User: The target is an FHA domain-containing protein from Chloroflexota.

Target sequence: MTGSDPAATLPTRKVDEGFDNFALRTTWGTARFEPEASVVLHIRDATQPISFKPKDQTILGRSDTSSATNPDLDLTPYGALEKGVSRVHAAVFRSEDTLMIVDKGSSNGTHLNGQRLVPNQPRVLRNGDEIRLGKLIAHIYFKSS

Starting minibinder: SQREAEAVFVDFLMKNKEFLRAFRREIERRLAEFAARVGPPTPEERQRIEQQVFAEFFAKYRQ

Predicted complex (target, then binder):
Amino acid sequence: MTGSDPAATLPTRKVDEGFDNFALRTTWGTARFEPEASVVLHIRDATQPISFKPKDQTILGRSDTSSATNPDLDLTPYGALEKGVSRVHAAVFRSEDTLMIVDKGSSNGTHLNGQRLVPNQPRVLRNGDEIRLGKLIAHIYFKSS
Amino acid sequence: SQREAEAVFVDFLMKNKEFLRAFRREIERRLAEFAARVGPPTPEERQRIEQQVFAEFFAKYRQ
């Protein structure tokens, strides 16, 4: 009687290792963010993407007339209020070649690739990731200059 | 409150370049090791791995 291999008890997915399945070769996006790159947000149902160069910290959210402060990236034009986006919803942090996203205690939560984030717990952003702020869905891409 | 203090401390860590580099590097290492054994991680598997690394690093940097 031998003990089980711990890896053998995990859920196992059959993965095609051949090069003829191009989509499986690219299921991971790179986390490497080049120094002069921009972040491109493809907001679902929007006609144009948003581009910005991230700072050390970029607050994502919406404005309203009762607040003295506005987010760094204001999603109000994209229906953020009705989609349940908070004024200070999430933050993207940049350090060298890494981007992280943190939910800032938003009312309706932040999801990364379908998984709800724990508030104030950072997660690595990768090229091609899907984020959802409340009901506002966007895909994130890194664009080289 | 403790929740507020943790949020402030997390903001401090997210501005620490050495923390971010080490944190990202360890996450990438574990994800690559997982992928070599199992295949590309699902979003749930990514979350579990990143949460584990964060918990370890947070405890280390808190004291």

Advisor: Every structure and binding outcome here is computed rather than measured.

User: Suppose someone swaps the binder's valine 10 to isoleucine. Would that be an upgrade for binding?

Advisor: No, a predicted downgrade. In the first helix, Ile10 rests against the target's Asn120 just as valine does, so its extra carbon finds no new partner. Elsewhere, the binder's Leu20 loses touch with the target's Met100, perhaps because the larger side chain nudges the helices.

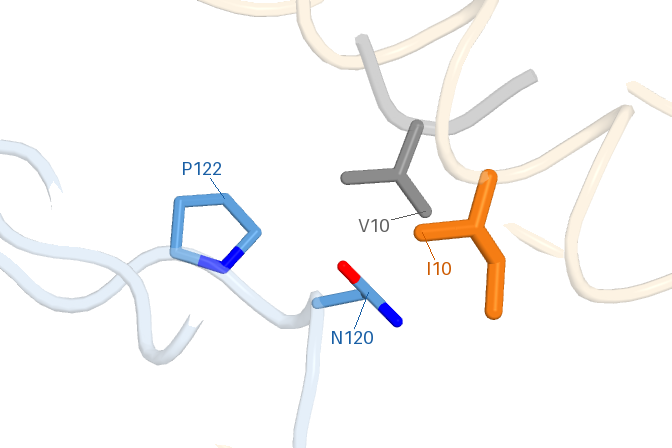
Valine 10 to isoleucine beside the target's Asn120 and Pro122, with the old side chain gray, the new one orange and target residues blue. Here and below, any dashes link polar atoms that lie close in one sampled model; the description keeps to bonds found in a majority of the models.

User: Gain, loss or no change from arginine 3 to glutamine?

Advisor: A predicted loss. Neither side chain holds a steady target contact from this spot in the first helix. The binder's distant Glu45 loses its salt bridge to the target's Arg13, but the contacts don't explain why.

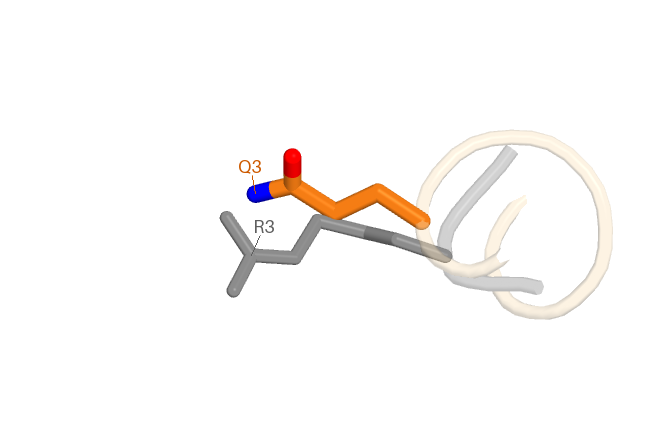
Arginine 3 to glutamine, with no target residue near enough to draw.

User: How would you label leucine 20 to alanine: gain, loss or neutral?

Advisor: A large predicted loss. Leu20, in the second helix, lies against the target's Ser95 and Met100. With alanine, the binder has no reliable placement on the target, so the cause is hard to pin down.

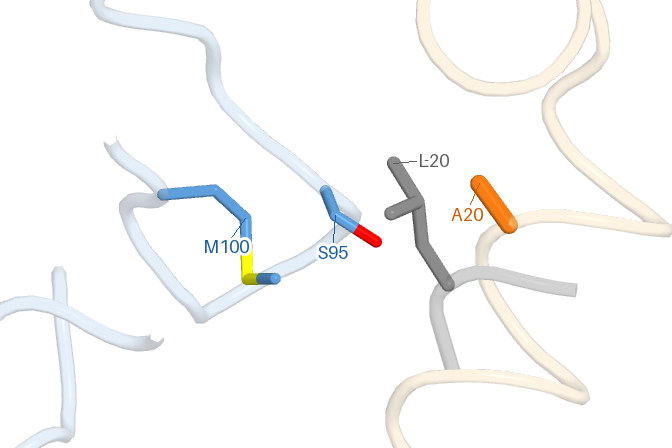
Leucine 20 to alanine, with the target's Ser95 and Met100.

User: Does threonine 42 to serine compromise recognition of the target?

Advisor: Yes, predicted recognition suffers. Thr42, in the loop before the third helix, leans on the target's Arg13, while serine makes no lasting contact. The binder shifts: its Pro40 and Glu45 also release Arg13, and its Pro43 leaves the target's Asn113. A new salt bridge from its Glu50 to the target's Arg126 apparently cannot compensate. Threonine's methyl group may help seat this loop.

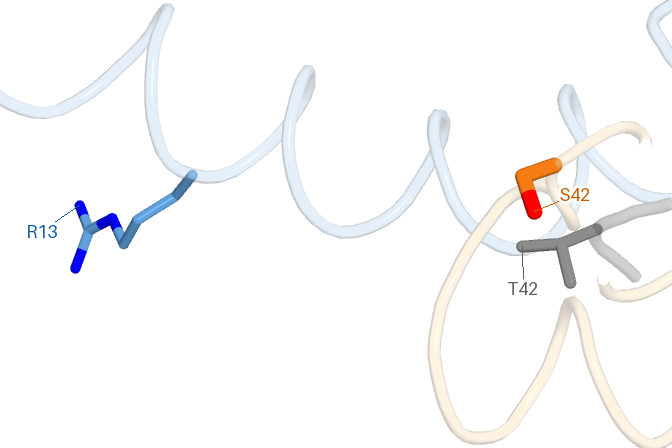
Threonine 42 to serine, with the target's Arg13.

User: If we introduce glutamate 45 to lysine, should we expect the binder to improve?

Advisor: No, expect a steep decline. Glu45, in the third helix, forms a salt bridge with the target's Arg13. Lysine would put positive charge beside that arginine, and the resulting repulsion may be why no convincing complex emerges.

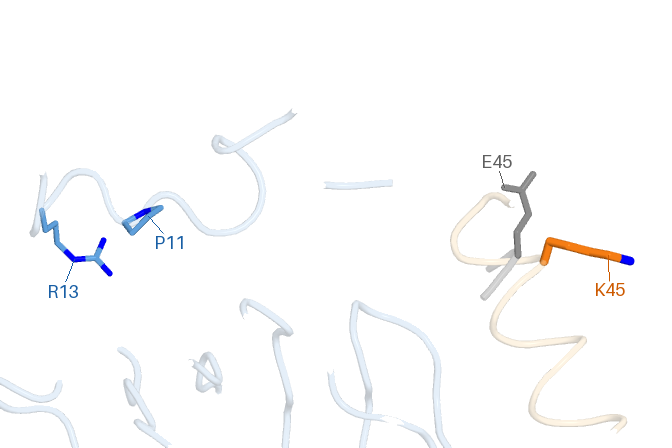
Glutamate 45 to lysine, with the target's Pro11 and Arg13.

User: Assume glutamate 50 to alanine is introduced. Is binding predicted to drop?

Advisor: Yes, predicted to drop sharply. From the third helix, Glu50 lies along the target's Arg123 and Val124, forming a salt bridge with the arginine and a hydrogen bond with the valine's backbone. Alanine's side chain can form neither bond, which probably explains why the binder finds no dependable position.

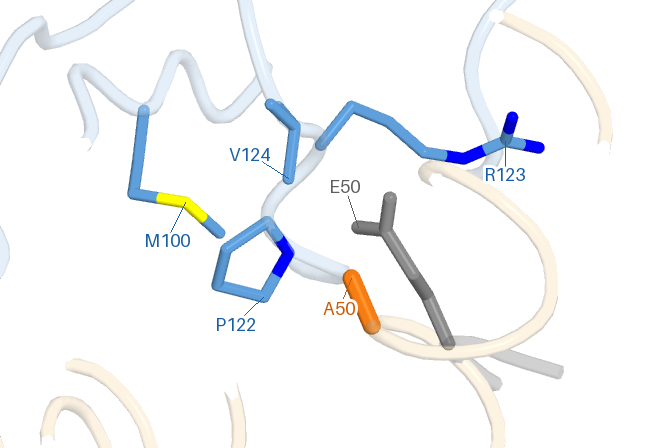
Glutamate 50 to alanine, with the target's Met100, Pro122, Arg123 and Val124.

User: Would glutamate 50 to phenylalanine be an upgrade?

Advisor: No, a major predicted downgrade, again without a trustworthy complex. An aromatic ring offers plenty of surface, but it cannot balance the charge of the target's Arg123 or replace the hydrogen bond to Val124. Bulk seems no substitute for those polar interactions.

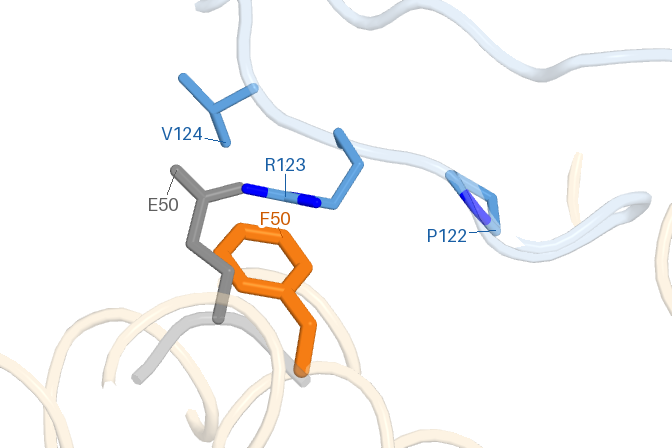
Glutamate 50 to phenylalanine, with the target's Pro122, Arg123 and Val124.

User: Gain, loss or no change from alanine 7 to leucine?

Advisor: A heavy predicted loss. Ala7, in the first helix, only grazes the target's Asn120, and with leucine the binding arrangement becomes uncertain. There may be too little room for a larger side chain, so a light contact need not mean space to fill.

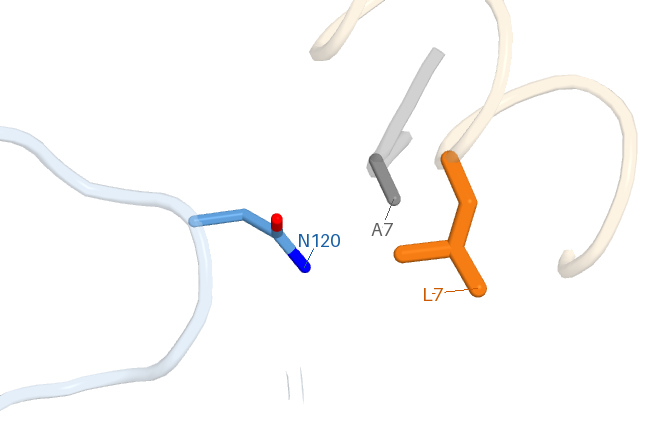
Alanine 7 to leucine, with the target's Asn120.

User: Which label fits glutamate 50 to proline: gain, loss or neutral?

Advisor: Loss, and a large one in the predictions, with no settled binding position. Proline lacks the carboxylate that engages the target's Arg123 and Val124. It may also distort the binder's third helix, since its backbone nitrogen cannot donate a hydrogen bond.

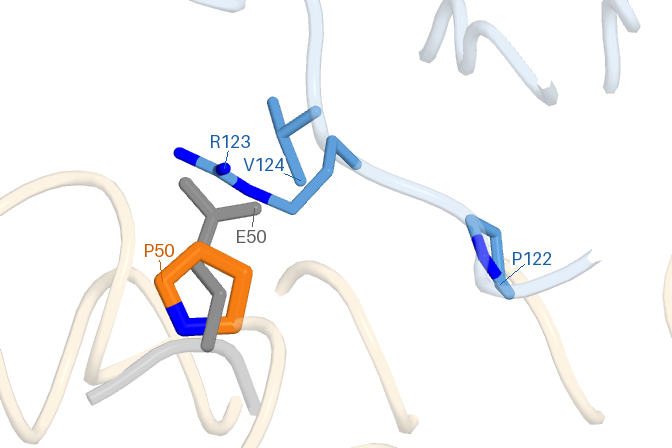
Glutamate 50 to proline, overlaid on the parent's pose, with the target's Pro122, Arg123 and Val124.

User: Does glutamate 50 to leucine compromise recognition?

Advisor: Yes, predicted recognition is badly compromised, and the binder cannot be placed with confidence. Leucine suits helices and is close to glutamate in size, yet fails like the other replacements. The likeliest common cause is losing the carboxylate's bonds to the target's Arg123 and Val124.

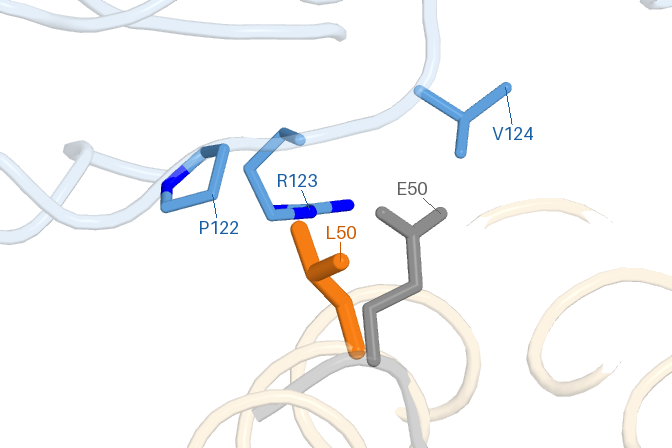
Glutamate 50 to leucine, overlaid on the parent's pose, with the target's Pro122, Arg123 and Val124.

User: With leucine 20 to glycine, should we expect the binder to improve?

Advisor: Yes, improvement is expected, and this variant becomes the parent. Gly20 gives up leucine's contacts with the target's Ser95 and Met100, and the interface rearranges. The binder's Glu6 gains a hydrogen bond to the target's Gln121, and Val10 reaches the target's Pro122. Meanwhile, the binder's Asp11, Met14 and Phe23 part from the target's Lys104, Pro122 and Met100, respectively.

Since alanine fares so poorly here, smaller is not simply better. Glycine's flexibility or lack of a side chain may permit a fit that alanine cannot adopt.

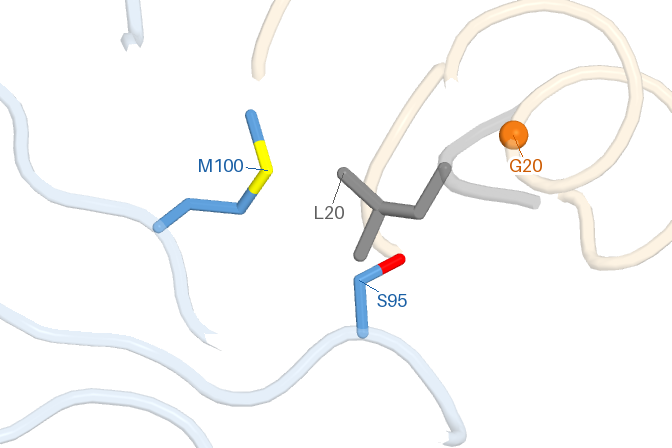
Leucine 20 to glycine, with the target's Ser95 and Met100.

User: Assume phenylalanine 54 to leucine goes into this parent. Is binding predicted to drop?

Advisor: Yes, a severe drop is predicted. Phe54, in the third helix, sits against the target's Gln121 and Pro122, and leucine leaves the complex poorly defined. Aromatic rings stack well on proline, so the broad, flat face probably matters beyond being hydrophobic.

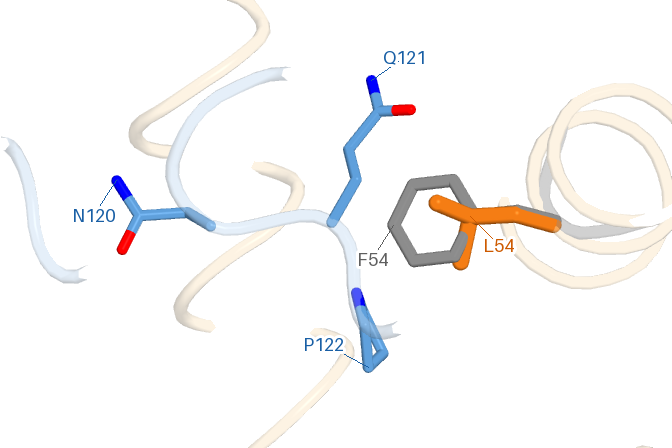
Phenylalanine 54 to leucine, overlaid on the parent's pose, with the target's Asn120, Gln121 and Pro122.

User: Suppose we swap alanine 35 to methionine. Is that an upgrade?

Advisor: Yes, a predicted upgrade, and the mutation joins Gly20 in the new parent. Ala35, in the second helix, only brushes the target's Trp28, whereas methionine settles against it. The long, flexible, sulfur-containing side chain suits an aromatic surface and probably buries more of it.

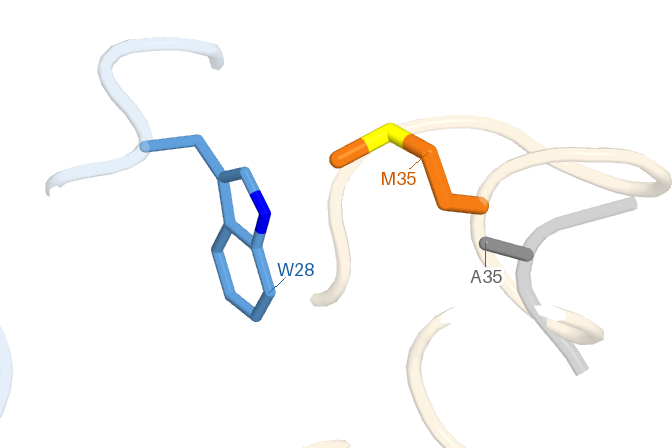
Alanine 35 to methionine, with the target's Trp28.

User: Gain, loss or no change from arginine 24 to alanine?

Advisor: A predicted gain, so the parent now carries Ala24 too. Arg24, in the second helix, hydrogen-bonds to the target's Ser95, forms a salt bridge with Glu96 and lies against Ser95 and Thr98. Alanine keeps only the Thr98 contact.

However, the backbone of the binder's Gly20 now hydrogen-bonds to the target's Ser95, while the binder's Arg21 and Val10 meet the target's Glu96 and Asn120, respectively. Removing the long side chain may let the helix sit closer, outweighing the lost bonds.

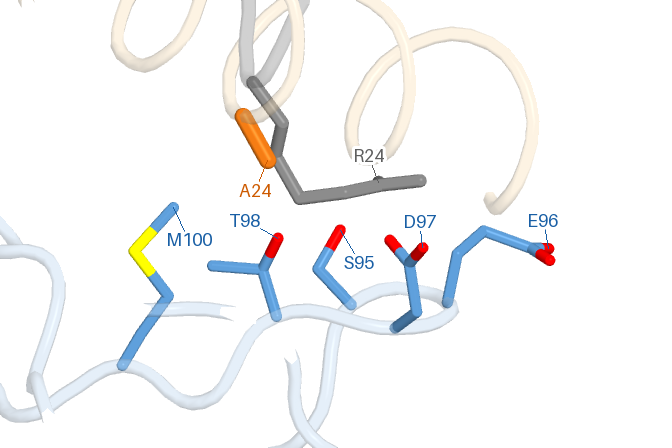
Arginine 24 to alanine, with the target's Ser95, Glu96, Asp97, Thr98 and Met100.

User: On this parent, would you label arginine 3 to glutamine a gain, a loss or neutral?

Advisor: Neutral in the predictions, so the parent keeps Arg3. Arginine now skims the target's Pro119 and Asn120, and glutamine skims only Asn120, so little seems at stake. The same mutation sets back the starting design, showing that an effect can depend on the surrounding sequence.

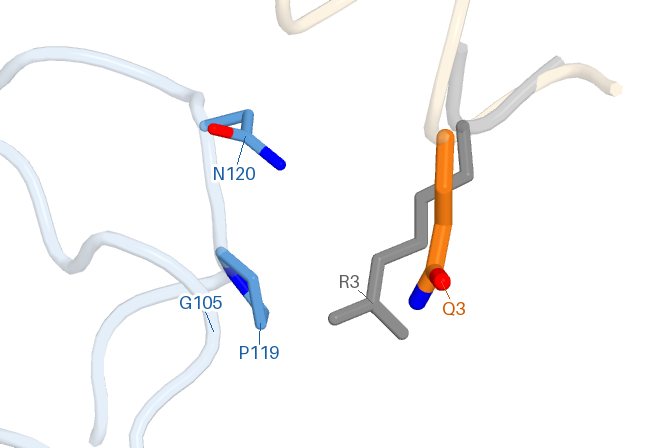
Arginine 3 to glutamine, with the target's Gly105, Pro119 and Asn120.

User: Does glutamate 6 to methionine compromise recognition?

Advisor: No, predicted recognition is essentially unaffected, and Glu6 stays. This first-helix position trades a hydrogen bond with the target's Gln121 for packing against Asn120 and Gln121, while the binder's Gln47 picks up the target's Gln115. The gains and the loss appear to cancel.

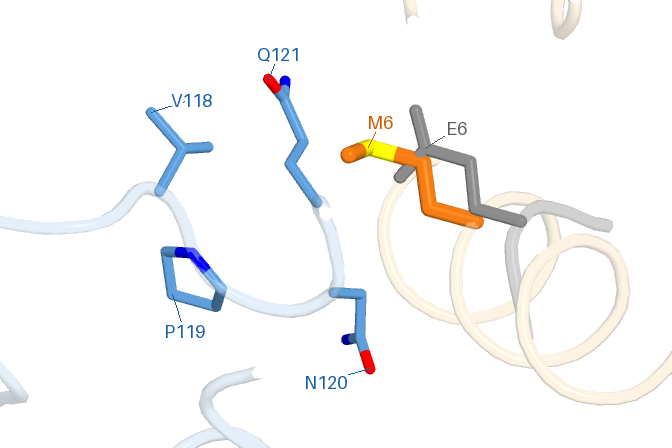
Glutamate 6 to methionine, with the target's Val118, Pro119, Asn120 and Gln121.

User: Which design comes out best overall, and what does this target want from a binder?

Advisor: The best combines leucine 20 to glycine, alanine 35 to methionine and arginine 24 to alanine. It is predicted to bind far better than the starting design, with a confidently modelled interface.

Final sequence: SQREAEAVFVDFLMKNKEFGRAFAREIERRLAEFMARVGPPTPEERQRIEQQVFAEFFAKYRQ

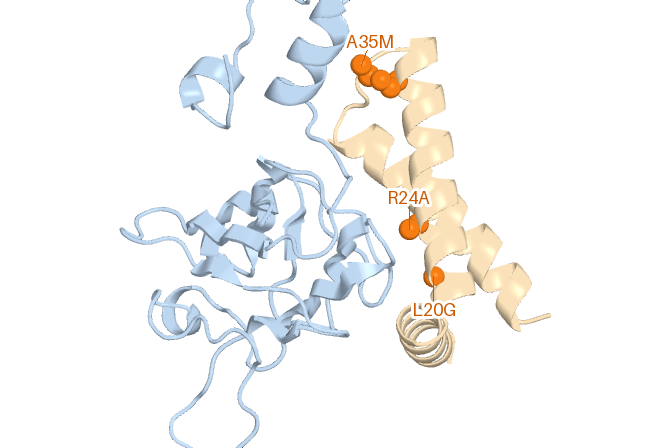
The whole final complex, with the target pale blue, the binder pale orange and the side chains that differ from the start as orange spheres.

The predictions favor a firm hold on the target's stretch from Asn120 to Val124. On the binder, that means glutamate at 50 for Arg123 and the Val124 backbone, an aromatic ring at 54 against Gln121 and Pro122, and valine rather than isoleucine at 10. They also favor methionine at 35 against the target's Trp28, and glycine at 20 with alanine at 24 beside the target's Ser95 and Thr98.

The binder's Phe23 and Ile27 add hydrophobic packing, and its Glu28 and Arg46 form salt bridges with the target's Arg126 and Asp129, though no round tests these positions. Position 6 accepts glutamate or methionine.

The predictions argue against nonpolar replacements at 50, leucine at 7 or 54, and alanine at 20. In the starting design, they also disfavor lysine at 45 and serine at 42, both beside the target's Arg13.